# Side-chain replacements in a minibinder against a GrpB family protein

## The starting design

The target is a GrpB family protein from Cyanophyceae, possibly a single domain of it, and the binder is an 80-residue helical minibinder. All structures and effects described here come from a predictive model, without any binding measurements.

Target sequence: MKDEEDGVWIVEYDPGWAEKFERERLLLQVLQADISQIEHIGSTSVPGLAAKPIVDILMGLQQLIPTDDQIRSLEQLNYVYEGQVLNIPEHYFLRKGMPRLFHLHIAQPGSAFWQRQILFRDFLRAHPDQAQEYVCLKRSLATQFRHDRKTYAARKTPLIEVMLSQARAWQRQVQE

Starting binder sequence: MSEQEIFANAFVDAIVEDFQKGKDVKEQIEAVGGMSPMVIDFMVERSFKLIKETKSKKIKKFLKELLDIFKYVLEIMNPF

The predicted pose of the binder on its target:
């Protein structure tokens, strides 16, 4: 039923996305004394980048696996706990809103998932021409797969992997 | 054909074959989350191809479910 509702719509960058992230970050802090790290990730974390208007949040906990009490607290903030999606290592997923407003990724800081998200975000922030190339792909895919969100998401993968290879080379140079 | 594509094709083909034999394929499907996004992307392409080629309604339905799973893992891995 939920999958029938969503069209894929790419909108121009909205500075309000950063504000939505900050408000949600503060709410999440009240829930958890042991939050180790919270980051704004995904396309809405890159100023100027057109995107689907879903704010992605990456959150580290002192313990890898969220406790039942922590999950209950997140559910009281209107998150739906999806758990560990298909044994993706060191990653737990929640969503909030109808239509979706937030995706919350609980992951281990320093894990492969974590490092991938931070690297790609920072690369796109630093490379406007690469970010624009990516937007062009997303707009084309959104037109082609208007009512097939999962195929839209999947078809981005080849370009993302090429750009991540470039991002790793860039990171080595910046890392000094 | 890359080694990642060869592996992805073989993985999908093996799951479908085991499904046809009535075997439980849950563990194989759950292993997908540990694979690289490029391997999973090749599995998506293989699934599309097999959907077009199969005449069995039962196998086609299973492939569409499997394809949906692969796409979802990629969606989670790529929030950009």
């Amino acid at each position: 039923m939920k999958d029938e509702e969503d069209g894929v719509w790419i909108v121009e960058y909205d500075p309000g996305w950063a504000e939505k992230f900050e408000r949600e970050r503060l709410l999440l802090q009240v829930l958890q004394a042991d939050i180790s790290q919270i980051e704004h990730i995904g396309s809405t974390s890159v100023p100027g980048l057109a995107a689907k208007p879903i704010v992605d949040i990456l959150m580290g906990l002192q313990q890898l696996i969220p406790t039942d009490d922590q999950i209950r607290s997140l559910e009281q903030l209107n998150y739906v706990y999806e758990g560990q999606v298909l044994n993706i290592p060191e990653h737990y997923f929640l969503r909030k809103g109808m239509p979706r407003l937030f995706h919350l990724h609980i992951a281990q800081p320093g894990s492969a998932f974590w490092q991938r998200q931070i690297l790609f975000r920072d690369f796109l922030r630093a490379h406007p021409d690469q970010a624009q190339e990516y937007v062009c792909l997303k707009r084309s895919l959104a037109t082609q797969f208007r009512h097939d969100r999962k195929t839209y998401a999947a078809r981005k993968t080849p370009l993302i992997e090429v750009m991540l290879s470039q991002a790793r080379a860039w990171q080595r140079q910046v890392q000094e | 054909m890359s080694e990642q594509e060869i592996f992805a094709n073989a993985f999908v083909d093996a799951i479908v074959e085991d499904f046809q034999k009535g075997k439980d394929v849950k563990e194989q499907i759950e292993a997908v989350g540990g694979m690289s996004p490029m391997v999973i992307d090749f599995m998506v392409e293989r699934s599309f191809k097999l959907i077009k080629e199969t005449k069995s309604k039962k196998i086609k339905k299973f492939l569409k479910e499997l394809l949906d799973i692969f796409k979802y893992v990629l969606e989670i891995m790529n929030p950009f």

The binder's helix 4 lies between two target surfaces. Its I69, Y72, V73, I76 and M77 cover a hydrophobic patch formed by target V85, L86, I88 and F93, while D68 and E75 pair with target K150 and R149. The terminal loop, N78 to F80, reaches toward target G42, S43 and Q117. Binder helix 2 meets target L86 and N87, and helix 3 rests along target R155 to E161.

Each mutant is compared with the parent sequence, meaning the best design up to that point.

## Y72->W and P79->N

The mutant carrying Y72->W and P79->N ranks lower than the parent sequence. W72 stays against target V85 and adds a hydrogen bond to E82. N79 hydrogen bonds to target D56, H105 and Q117 but leaves G42. These bonds may not repay the loss of proline's rigidity.

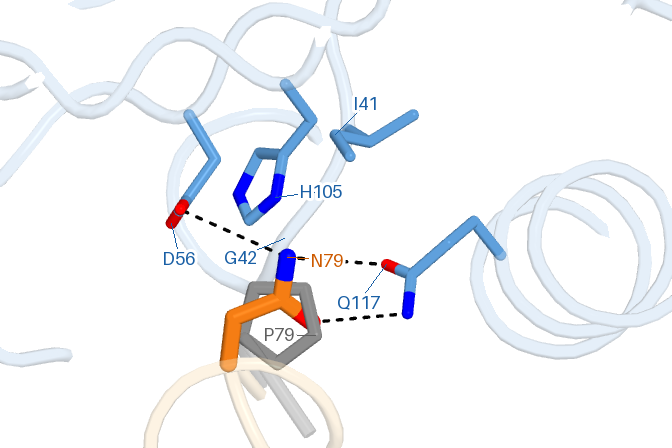
P79->N near target G42, D56, H105 and Q117, with the old side chain gray, the new one orange and target residues blue. The close-ups each come from a single predicted structure, whose polar contacts are dashed; the discussion ignores those that don't recur across predictions.

## E75->D and N78->D

Together, E75->D and N78->D come out far behind in the prediction. The shorter D75 retains the salt bridge to target R149. D78 forms one with target R116 but loses the hydrogen bond to T157. Placing a charge against target I160 could be costly, although neither replacement is tested alone.

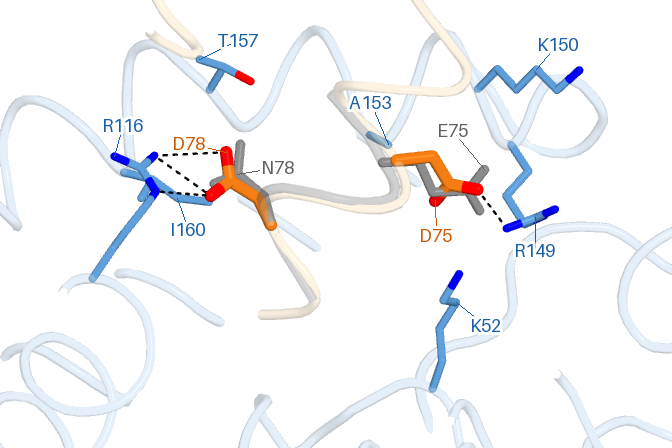
E75->D and N78->D with target R116, R149, T157 and I160.

## E30->R and F48->E

Combining E30->R with F48->E is predicted to be deleterious. In helix 2, R30 rests on target N87 without the earlier backbone hydrogen bond. In helix 3, F48 only grazes the target, whereas E48 pairs with target R155. Binder E45 loses that same partner, so the salt bridge merely moves.

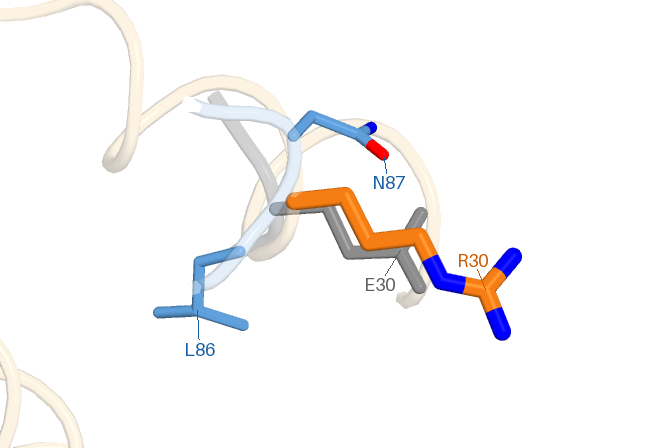
E30->R beside target L86 and N87.

## P37->F and I69->R

P37->F with I69->R is expected to hurt. F37, in helix 3, adds target R116 to its contact with E161. R69 still lies against target L86, but a charged side chain is plausibly a poorer partner for leucine than isoleucine is.

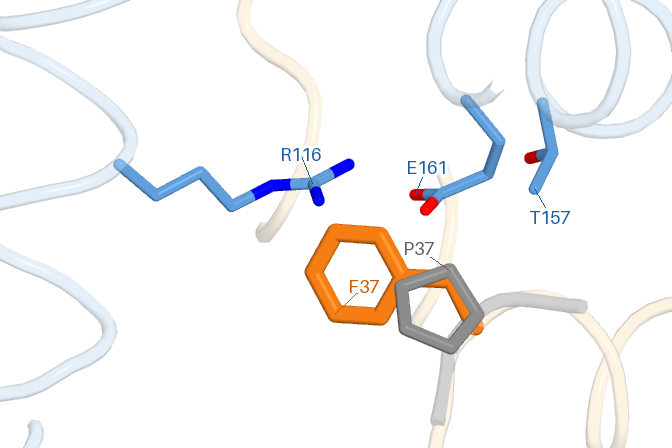
P37->F near target R116 and E161.

## F48->A and E75->Q

The F48->A, E75->Q mutant ranks lower. Alanine gives up the faint contact at position 48. Q75 still touches target A153 but, being neutral, cannot keep the salt bridge to R149, which may explain the decline.

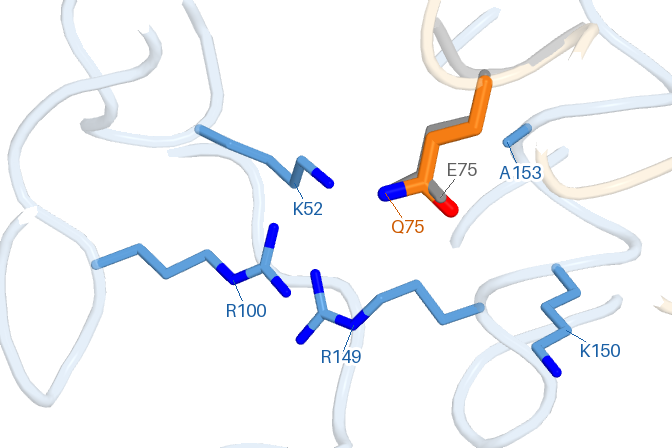
E75->Q near target R149 and A153.

## D68->L and F80->P

With D68->L and F80->P, the design falls behind in the prediction. Leucine forfeits the salt bridge to target K150. P80 bonds to target S43 through its backbone and touches G42 and D56, but vacates the pocket lined by F120, R121, L124 and Y134. Either loss could matter.

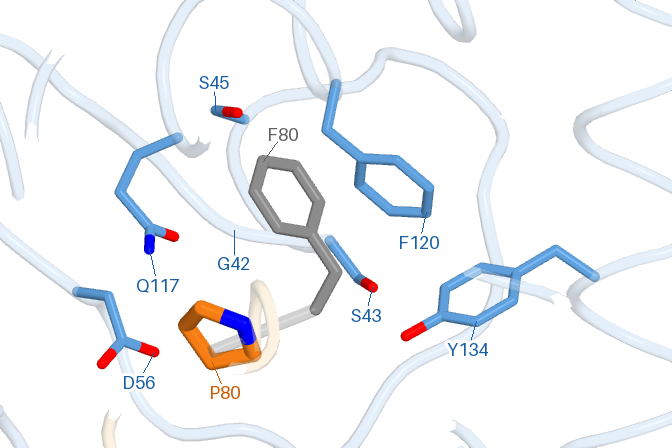
F80->P among target G42, S43, D56, F120 and Y134.

## D68->M and K71->L

D68->M and K71->L are jointly predicted to be strongly deleterious. M68 only brushes target K150, and L71 loses the hydrogen bond to target T151. Hydrophobic side chains seem poorly suited to this polar edge.

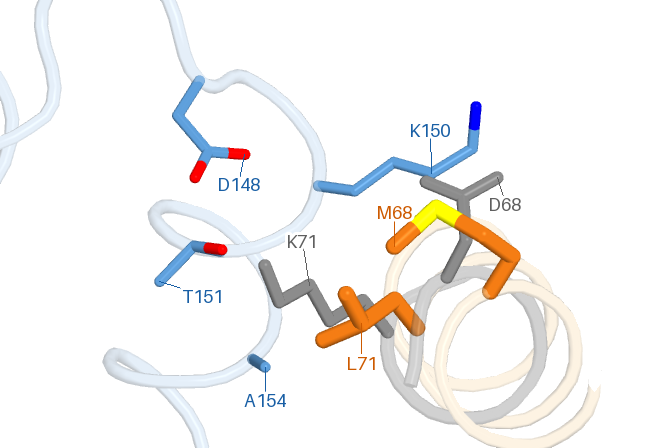
D68->M and K71->L facing target K150 and T151.

## I69->R, Y72->F and F80->Y

The triple replacement I69->R, Y72->F and F80->Y ranks lower. Arginine again sits on target L86, and F72 withdraws from target V85. Y80 keeps most of the phenylalanine's packing and adds hydrogen bonds to the target backbone at G42, Q117 and R121. Weaker coverage of the hydrophobic patch may outweigh these additions.

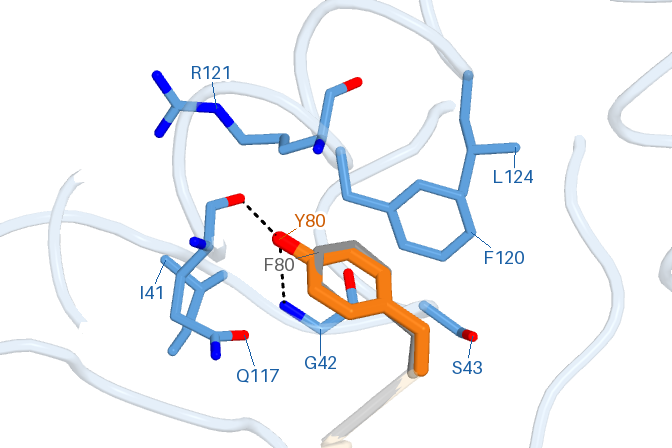
F80->Y among target G42, Q117, F120 and R121.

## M38->R, P79->E and F80->Y

M38->R, P79->E and F80->Y together are expected to hurt considerably. R38, in helix 3, touches target E161 as methionine does, without a salt bridge, and Y80 bonds much as before. E79 hydrogen bonds to target H103 and H105 but brings its negative charge close to D56, a plausible source of repulsion.

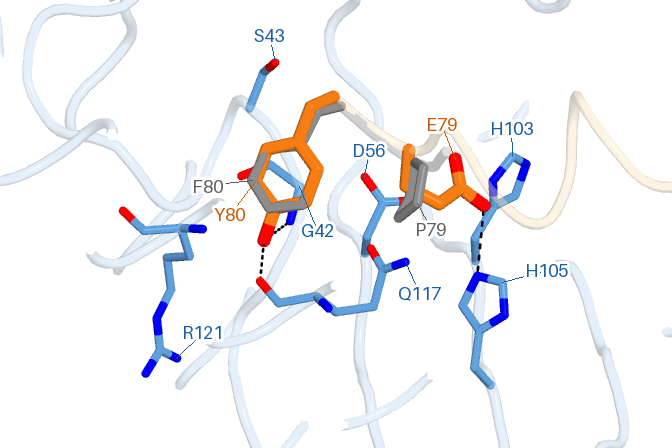
P79->E and F80->Y near target D56, H103, H105 and Q117.

## D41->L, F48->Q and I76->Y

The prediction puts the mutant with D41->L, F48->Q and I76->Y behind its parent sequence. L41, in helix 3, exchanges target T157 for A154, and Q48 makes no lasting contact. Y76 reaches target E82 and V85 and keeps F93, but leaves I88, suggesting that the smaller isoleucine fits this patch better.

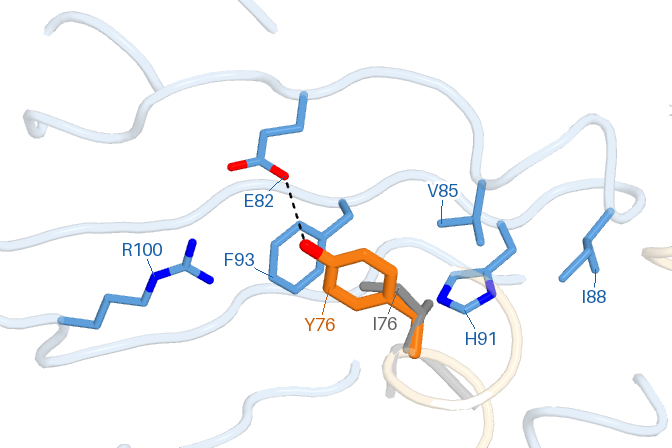
I76->Y with target E82, V85, I88 and F93.

## V73->Y and M77->L

V73->Y paired with M77->L ranks lower. Y73 moves off target L86 and I88 to meet V85, hydrogen bonding to its backbone. L77 trades target I88 for F113. Both thus abandon I88, which probably weakens the hydrophobic center of the interface.

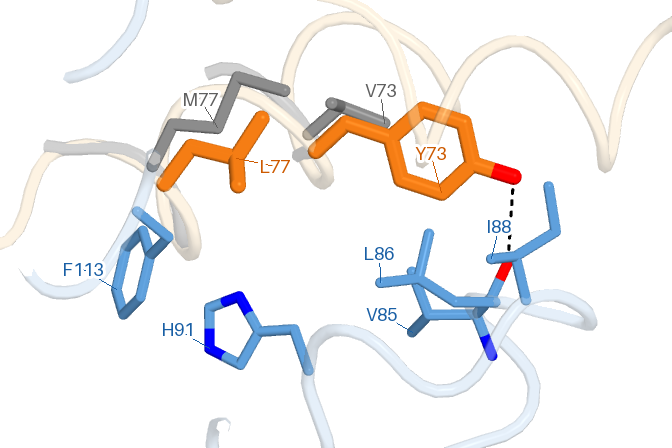
V73->Y and M77->L near target V85, L86, I88 and F113.

## K71->E and Y72->M

K71->E with Y72->M is predicted to be neutral. E71 gives up target T151 and takes over the salt bridge to R149 from binder E75. Methionine preserves the contact with target V85, so an aromatic ring appears dispensable there in this combination. The parent sequence is retained.

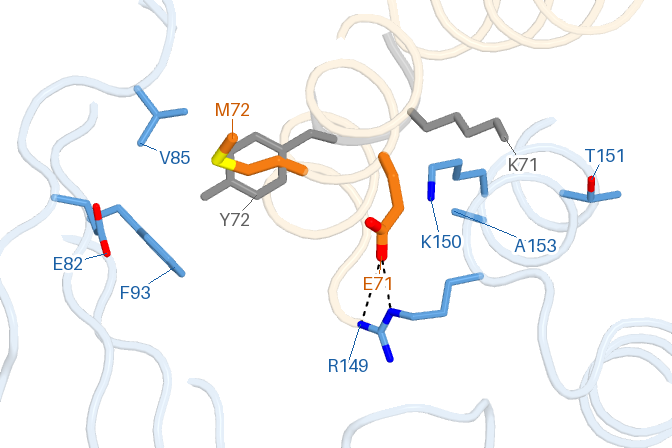
K71->E and Y72->M with target V85, R149, K150 and T151.

## F48->Y and V73->E

The combination of F48->Y and V73->E is expected to hurt. Y48 remains peripheral, just grazing target T151. E73 keeps target L86 but loses I88, as does binder I76. A carboxylate on this hydrophobic patch is the likelier cause.

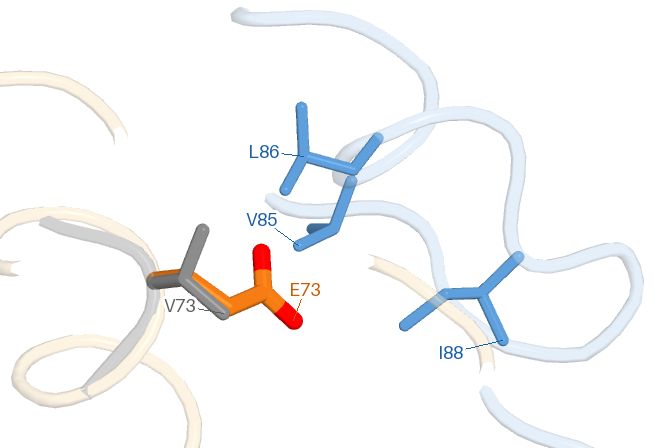
V73->E beside target L86 and I88.

## E45->N and F48->Y

E45->N with F48->Y comes out ahead in the prediction, and both replacements enter the parent sequence. N45, in helix 3, loses the salt bridge to target R155 and finds no stable partner. Y48, like phenylalanine, only skims target T151 and R155. The contacts do not explain the gain, but that salt bridge is evidently dispensable here.

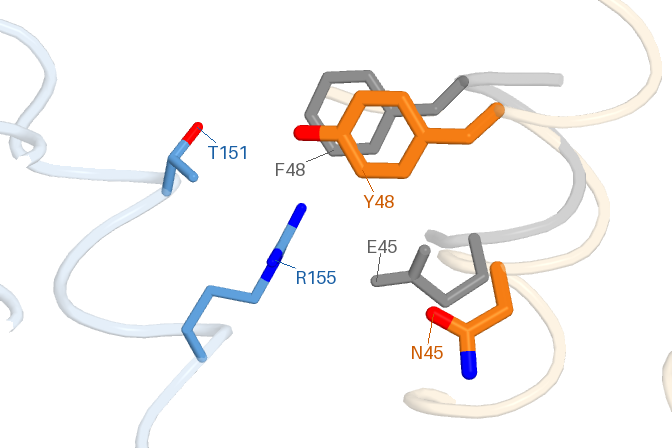
E45->N and F48->Y near target T151 and R155.

## E30->I, M38->K and F80->S

The mutant bearing E30->I, M38->K and F80->S ranks higher and becomes the parent sequence. I30 settles against target N87, which glutamate only brushes in the preceding design, while K38 largely withdraws from target E161. S80 gives up the aromatic packing, but hydrogen bonds to target D56 and, through its backbone, to S43 and Y134. Binder M77 and N78 gain hydrogen bonds to target R116 and A153, respectively. A small terminal residue may let the loop seat better, although the three effects cannot be separated.

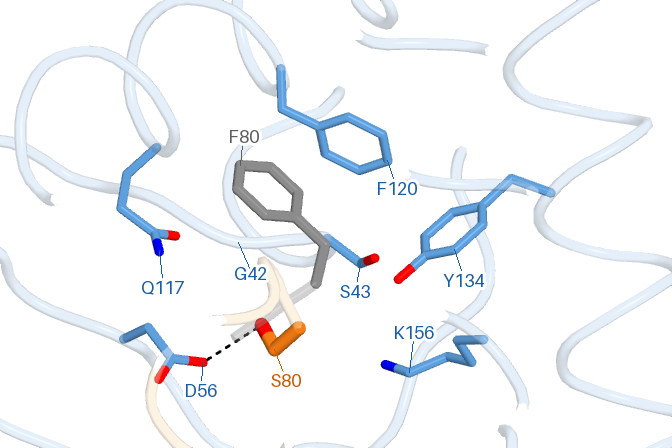
F80->S among target S43, D56, F120 and Y134.

## G34->K, M77->K and S80->F

G34->K, M77->K and S80->F together rank far lower. K34, in helix 2, gains contact with target P89, but neighboring binder G33 loses its backbone bond to target L86. F80 refills its pocket and gives up the bond to target D56. K77 leaves target I88, as do binder V73 and I76, so disruption of the hydrophobic patch is a reasonable explanation. None of these replacements is kept.

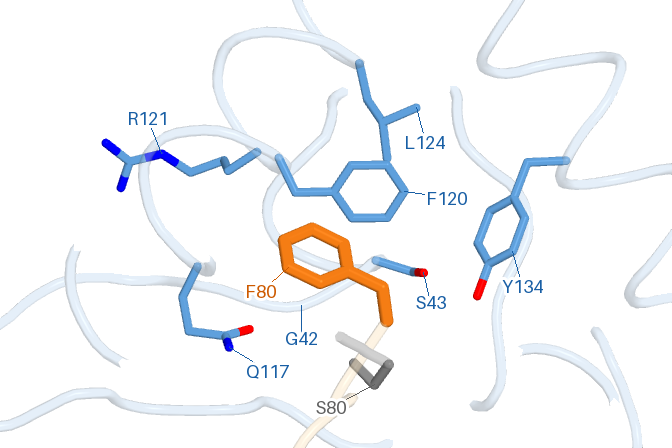
S80->F among target Q117, F120, R121, L124 and Y134.

## The final design

The best design carries E30->I, M38->K, E45->N, F48->Y and F80->S. It ranks higher than the start, and its interface is predicted with confidence.

Final binder sequence: MSEQEIFANAFVDAIVEDFQKGKDVKEQIIAVGGMSPKVIDFMVNRSYKLIKETKSKKIKKFLKELLDIFKYVLEIMNPS

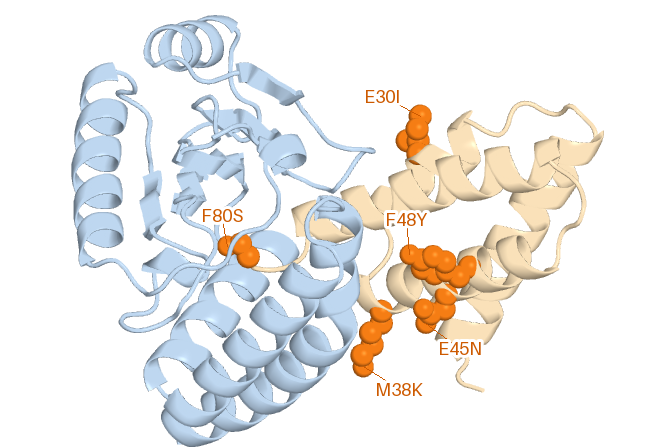
The final complex, with the target pale blue, the binder pale orange and the side chains that differ from the start as orange spheres.

## What the target favors

Because every mutant combines replacements, preferences at single positions remain inferences. The predictions favor an intact hydrophobic face on helix 4, with binder I69, V73, I76 and M77 covering target L86, I88 and F93, and tyrosine or perhaps methionine at 72 against target V85. Mutants with charges at 69, 73 or 77, or tyrosine at 73 or 76, all fall behind.

Along the polar edge, the predictions favor binder D68 opposite target K150, a glutamate within reach of target R149, and a polar side chain at 71. The terminal loop fares best with neutral N78 bonding to target R116 and T157, proline at 79, and serine at 80 beside target S43 and D56. Acids at 78 and 79 are best avoided. Neither a salt bridge to target R155 nor an aromatic ring in the pocket beside target F120 appears necessary, and additional hydrogen bonds do not by themselves raise predicted affinity.